Interviewer: This site on 6-phosphogluconolactonase mixes acidic side chains with prolines, exposed backbone and small hydrophobic patches. A binder has to cover the greasy parts while compensating the polar groups for the water they lose.

The target sequence is: MATPITVLSSAAQIGEVVAEQILDRLAAADRYVVGFPAGRSATPVAAALGRLALQRGVRVDGLQVVMMDEYVTGQAGQWELLSPSTPHSCIGWAQRNLLGPLGLRQDSLVAPDPNEPGALEHEVLALGGIDLFLLASGQGDGHVALNGPGTPRDAPTRVVKLPESTRRDNLSTFPHLQSPADVPTYGVTIGTAELAELSHSVAMLLWGPNKAYAFDRVRQADSYDPMWPATIVHDCRNALIYADEEAAPKSEREGVS

The starting minibinder, 63 residues long, is: MKKTKSWQKRPGETDEEKFKRRYKQKKEWQKYSALFIKAGDDSYQGLDYFEFMELVKKKFLGE

Folding the sequences together gives this model.
Amino acid sequence: MATPITVLSSAAQIGEVVAEQILDRLAAADRYVVGFPAGRSATPVAAALGRLALQRGVRVDGLQVVMMDEYVTGQAGQWELLSPSTPHSCIGWAQRNLLGPLGLRQDSLVAPDPNEPGALEHEVLALGGIDLFLLASGQGDGHVALNGPGTPRDAPTRVVKLPESTRRDNLSTFPHLQSPADVPTYGVTIGTAELAELSHSVAMLLWGPNKAYAFDRVRQADSYDPMWPATIVHDCRNALIYADEEAAPKSEREGVS
Amino acid sequence: MKKTKSWQKRPGETDEEKFKRRYKQKKEWQKYSALFIKAGDDSYQGLDYFEFMELVKKKFLGE
């Protein structure tokens, strides 16, 4: 079965559709576990969550946030997560865009531990798995989280050395970074194995003109391609791809149902 | 004889049994990958589980 694709008019509309789904689940249940990508790909969802929760009067204290990755500094055995005060920190993004605006406590957020990467799976299993994992794709290399080109399908949560292509895509994601040297060399990332194994559903978000190539690469793949790791979406349960009109060219949209 | 990929269910294996096997395999990967990182060796990052454990056996467990 091909992964379904939904093309919407804008990133904002994608944000609203996904946020409404999350809020519907929070209104109906005590907890909803949502995985988030680092950076701007999920910002439309975060913005819509804050606005719509207020508008609908839906309590969001049941939202559990799982971050897929974070940069690290230091060395093996003594890794430190990048400070959340750093503009490109993934945890910092979640604090500023999710926890703060929604009034959520820090313990509503789970992130990979670079000194004990296997702990992420344990923590997620204690939560009952990830109800919805929001995914993105590196625009030029297809990385998902920090799983860069060449990542095997069965890769576990781990510390990785970032390849140059992934670091260059990160420059596009974080405008304050001006050269690859400004991007940390290492990060801790959820593995392709855990994305598939722990997620009850996934939604891949591909919006804006800079994601047109990624949309085409993901759409045309039949299964996981290690050279474009975002194709892991095809191995995930209950997967959907959301794109806007800038990412999905008209000819591709005519084939999308 | 071709082996089933690590993420594929083995003949007769239940979903729960597969999950427990994969959990153990991932713990092994995580345990030994720390040794490669400490040595400054990132060659393991492109290896699947079976390839990785063959390299581990040669480098750390004796042949």

What kind of evidence do we have?

Designer: Every structure and binding outcome here is a computed estimate, plausible but not measured. Each trial alters the best binder so far, which we call the template.

Interviewer: Take glutamate in place of Asp42 and methionine in place of Tyr49. Is binding stronger or weaker?

Designer: Weaker, by prediction, so the template stays. Glu42 keeps the salt bridge to target Lys161, and Met49 keeps the backbone hydrogen bond to target Asp154. The binder's Trp29 shifts from the target loop around Asp154 to Arg158, but the contacts don't clearly explain the loss.

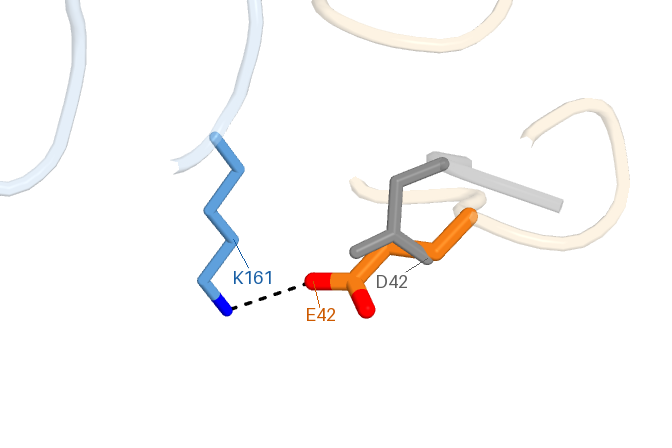
Glutamate (orange) in place of the binder's Asp42 (gray), with target Lys161 (blue). Only one of the repeated predictions is pictured each time, with dashes for its possible hydrogen bonds; a bond that most other predictions lack is treated as absent in the text.

Interviewer: With glutamate in place of Gln30 and lysine in place of Tyr49, does the binder gain or lose affinity?

Designer: It is predicted to lose a great deal, and both changes are dropped. No reliable bound arrangement emerges. Gln30 hydrogen-bonds to the backbone of target Thr157; glutamate cannot donate such a bond and brings negative charge to an acidic surface. That may hurt, though Lys49 could share the blame.

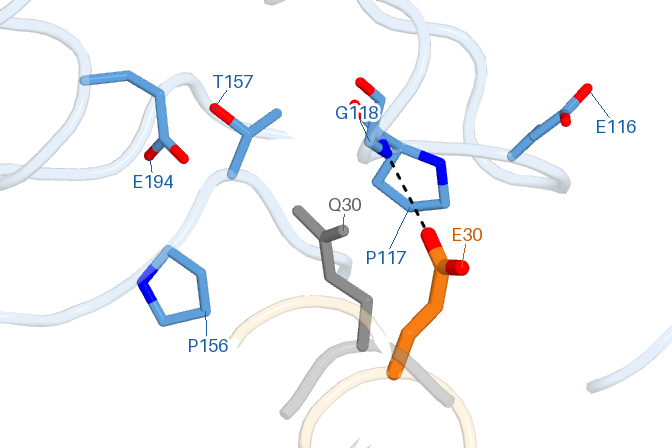
Glutamate in place of Gln30, with target Pro117, Pro156, Thr157 and Glu194.

Interviewer: How does asparagine in place of Tyr23, with histidine in place of Ser33, stack up against the template?

Designer: Ahead in predicted binding, so it becomes the template. Position 23 only grazes the target either way. His33 rests against target Arg158, where serine has no lasting contact, so its longer reach may help. The binder's Trp29 again shifts to Arg158, so that movement accompanies both a loss and a gain.

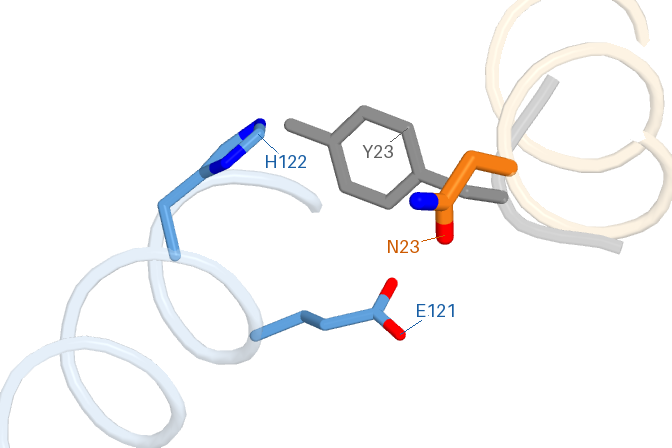
Asparagine in place of Tyr23, with target Glu121 and His122.

Interviewer: Do valine in place of Ile37, methionine in place of Lys38 and isoleucine in place of Asp48 compromise binding?

Designer: Yes, the prediction is worse, and none is kept. Ile37 leans on target Trp79, which the shorter valine hardly reaches. Met38 preserves contact with target Ala76, and Ile48 settles against target Pro152. Lost reach at 37 is one plausible cause.

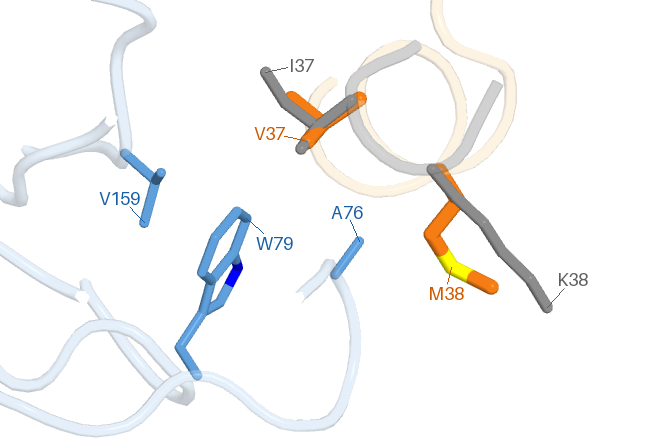
Valine in place of Ile37 and methionine in place of Lys38, with target Ala76, Trp79 and Val159.

Interviewer: Glycine in place of His33 and leucine in place of Ile37: stronger or weaker?

Designer: Stronger, as modelled, and this is the new template. Glycine gives up target Arg158, while position 37 moves from target Trp79 to Val159. The binder's loop also engages, with Asp42 against target Lys161, and Gln45 touching target Val160 and hydrogen-bonding to Lys161's backbone. These gains may outweigh losing histidine.

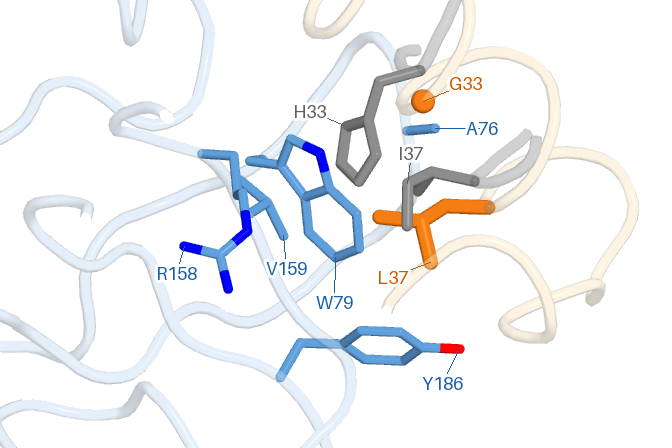
Leucine in place of Ile37 and glycine in place of His33, with target Trp79, Arg158 and Val159.

Interviewer: Is affinity gained or lost with tryptophan in place of Phe19, glutamate in place of Gln45 and alanine in place of Gly46?

Designer: Predicted affinity falls sharply, so the template stands. Position 19 trades the target's hydrophobic Leu125 for charged Glu197, probably a poorer partner for a ring. Glu45 loses the hold on target Val160 and Lys161, while position 46 stays peripheral. Their separate costs are unknown.

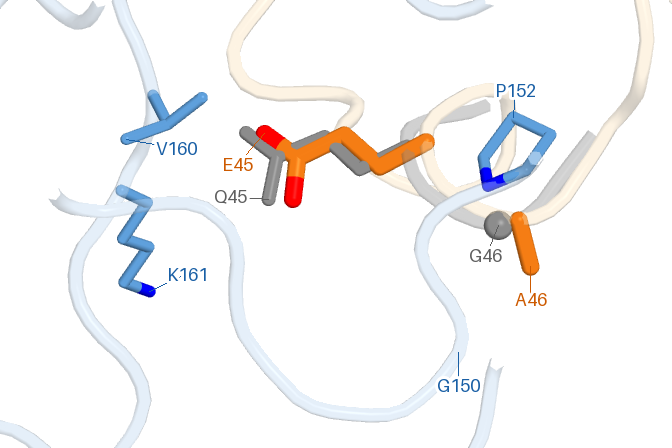
Glutamate in place of Gln45 and alanine in place of Gly46, with target Gly150, Pro152, Val160 and Lys161.

Interviewer: Where do lysine in place of Ser6 and lysine in place of Arg22 leave the binder?

Designer: Far behind in predicted binding, so we keep the template. The variant cannot be placed with confidence. Ser6 hydrogen-bonds to target Asp154, and Arg22 to that residue's backbone. Lysine keeps arginine's charge but matches the bonding geometry of neither original, which may be what matters.

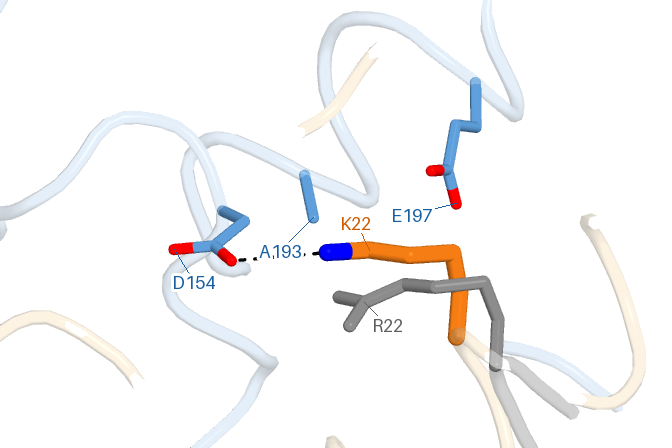
Lysine in place of Arg22, with target Asp154, Ala193 and Glu197.

Interviewer: Does binding suffer with glutamine in place of Trp7 and tryptophan in place of Asp48?

Designer: Yes, severely in the prediction, and both are discarded. How this variant sits is uncertain. Trp7 covers target Arg153 and Asp154, which polar glutamine may do poorly. A bulky ring at 48, where aspartate only skims the target, could also interfere.

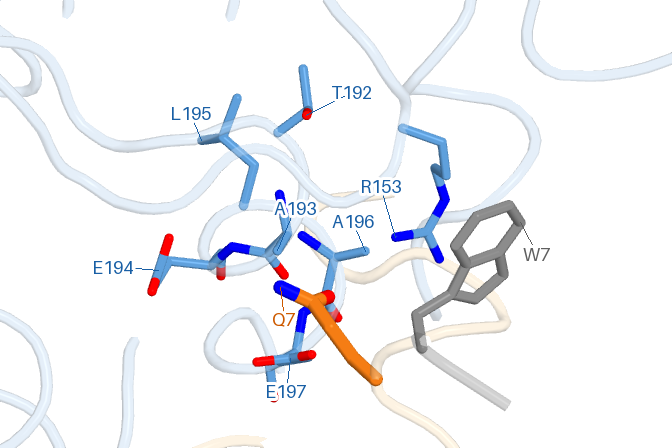
Glutamine in place of Trp7, overlaid on the template's pose, with target Arg153, Ala193 and Glu197.

Interviewer: Is binding stronger or weaker with leucine in place of Asn23 and aspartate in place of Gln45?

Designer: Neither; it is computed to be about equal, and the template stays. Leu23 meets target Glu121, and binder Gln30 reaches target Pro117. However, Asp45 disengages, binder Asp42 leaves target Lys161, and binder Lys26 loses target Glu194. The effects seem to cancel.

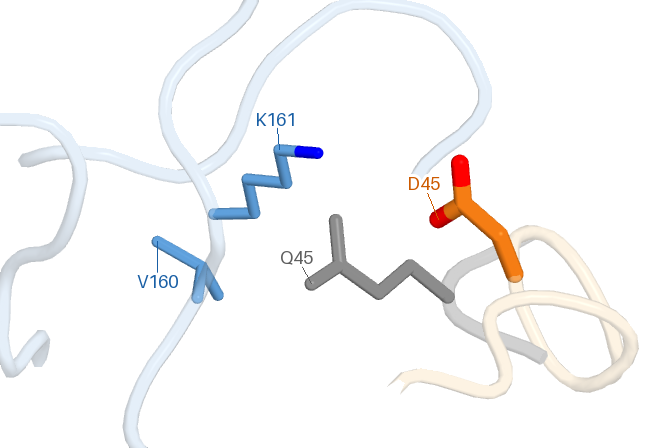
Aspartate in place of Gln45, with target Val160 and Lys161.

Interviewer: Does threonine in place of Gly46, with lysine in place of Asp48, raise or lower affinity?

Designer: It lowers the expected affinity, so neither carries forward. Thr46 presses on target Gly150, Lys48 remains marginal, and the binder shifts. Its Lys18 takes over from Lys26 in pairing with target Glu197, and its Phe19 gains contacts, but Gln30 loses target Thr157 and Leu37 loses target Val159. Added bulk at 46 may push the binder out of register.

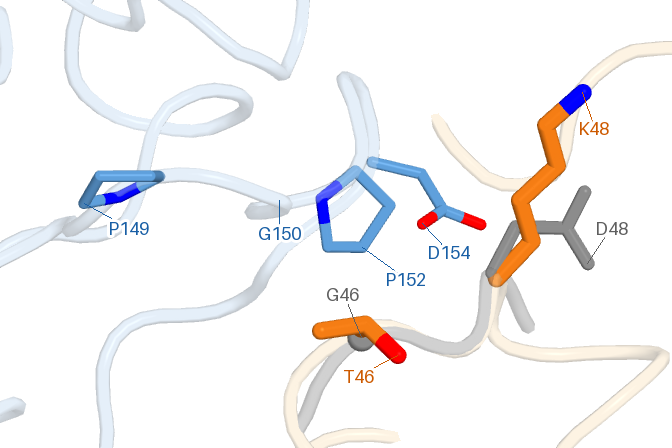
Threonine in place of Gly46 and lysine in place of Asp48, with target Gly150, Pro152 and Asp154.

Interviewer: How do isoleucine in place of Trp7, leucine in place of Gln30 and glutamate in place of Asp42 compare with the template?

Designer: Roughly level in predicted binding, so they aren't adopted. Ile7 still covers target Arg153 and Asp154. Leu30 exchanges a hydrogen bond for packing against target Pro117 and Arg158, and Glu42 forms a salt bridge with target Lys161. Nonpolar contact apparently can serve at 7 and 30, at least in this combination.

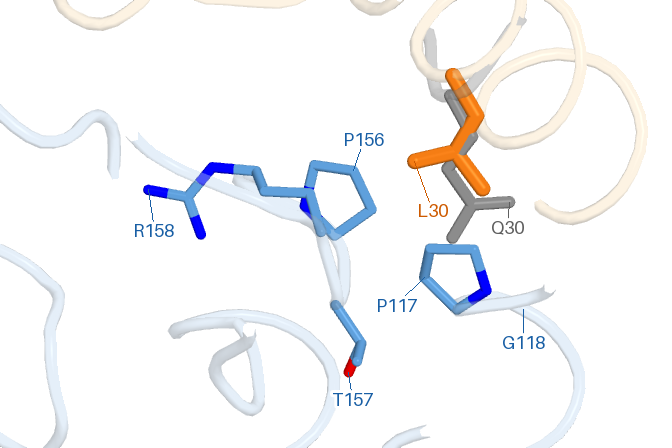
Leucine in place of Gln30, with target Pro117, Thr157 and Arg158.

Interviewer: Is binding compromised by asparagine in place of Lys26, valine in place of Ala34 and leucine in place of Gly46?

Designer: Yes, heavily, according to the prediction, and the template holds. No dependable complex emerges. Lys26 forms salt bridges with target Glu121, Glu194 and Glu197, which short, neutral asparagine cannot do. That is a likely cause, though bulk at 34 or 46 may contribute.

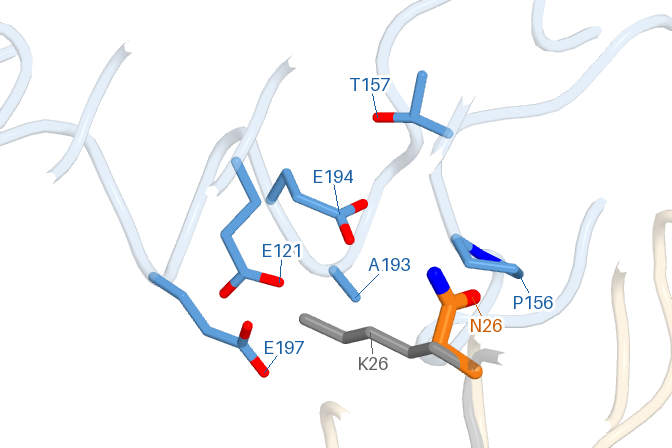
Asparagine in place of Lys26, overlaid on the template's pose, with target Glu121, Glu194 and Glu197.

Interviewer: Consider tyrosine in place of Asn23, histidine in place of Gly33 and glutamate in place of Gln45. Stronger or weaker?

Designer: Stronger in the prediction, making this the template. Tyr23 lies against target Glu121 and Leu125. His33 regains target Arg158 and hydrogen-bonds to the backbone of target Val159. These contacts may outweigh Glu45 disengaging and Lys26 losing its salt bridge to target Glu194. Both restored residues do more than before, perhaps because Leu37 is now present.

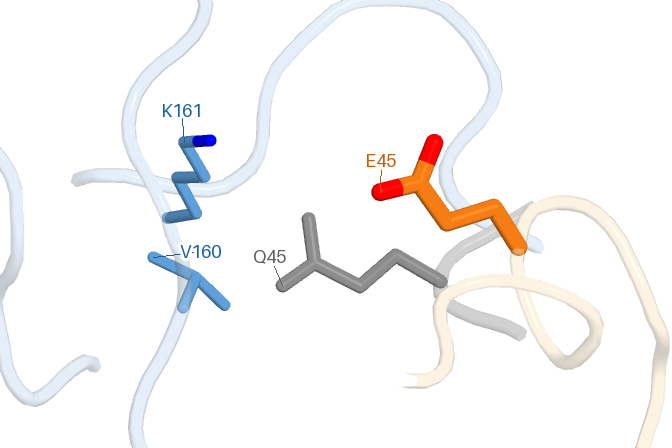
Glutamate in place of Gln45, with target Val160 and Lys161.

Interviewer: With leucine in place of Phe19 and tyrosine in place of Lys26, does affinity rise or fall?

Designer: It is predicted to fall steeply, and we keep neither. The binder's placement becomes unreliable. Tyrosine removes the positive charge facing target Glu121 and Glu197, and leucine may cover target Leu125 and Leu198 less well than phenylalanine.

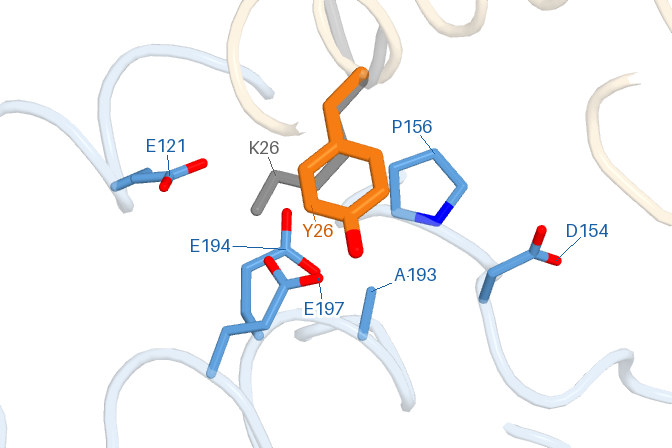
Tyrosine in place of Lys26, overlaid on the template's pose, with target Glu121, Pro156, Glu194 and Glu197.

Interviewer: How does glutamate in place of Lys38, with histidine in place of Leu47, stack up?

Designer: About level in modelled binding, leaving the template unchanged. Position 38 touches target Ala76 with either charge, and position 47 only brushes target Pro152, so neither seems very selective.

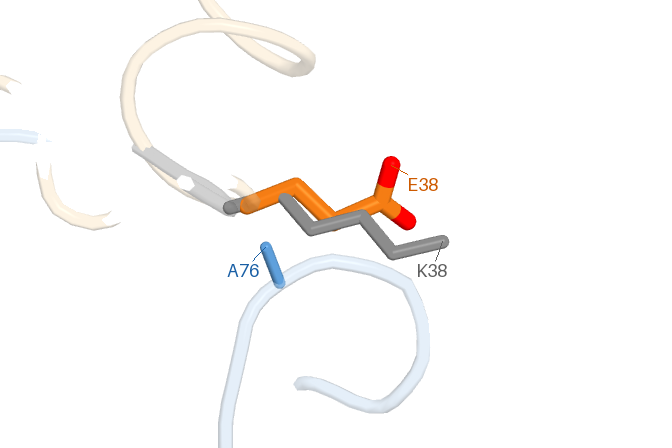
Glutamate in place of Lys38, with target Ala76.

Interviewer: Which design comes out best overall?

Designer: The current template, predicted to bind far better than the start and with a confidently modelled interface. It carries histidine in place of Ser33, leucine in place of Ile37 and glutamate in place of Gln45.

Its sequence is: MKKTKSWQKRPGETDEEKFKRRYKQKKEWQKYHALFLKAGDDSYEGLDYFEFMELVKKKFLGE

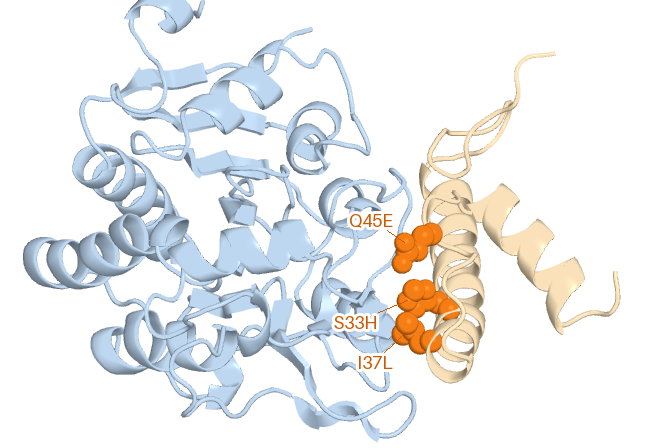
The final complex, with the target pale blue, the binder pale orange and side chains that differ from the start as orange spheres.

Interviewer: What does this target want from a binder?

Designer: The changes come in groups, so individual preferences are inferences. The predictions favor an interface carried by the binder's first helix, with positive Lys26 between target Glu121 and Glu197, and Arg22 linking target Glu197 and the backbone of Asp154. Around these sit rings: Phe19 and Tyr23 at target Leu125, Trp29 across the target loop from Pro152 to Pro156, and His33 at target Arg158. Hydrophobic Leu37 covers target Val159.

Outside that helix, the predictions favor hydrogen bonds to target Asp154 from Ser6 and the backbone of Tyr49, with a sizeable nonpolar side chain at 7. Binder positions 38, 45 and 47 look more tolerant. They argue against removing the charge at 26, replacing Phe19, Arg22 or Asp48, putting an acid at 30, shortening 37 or enlarging Gly46.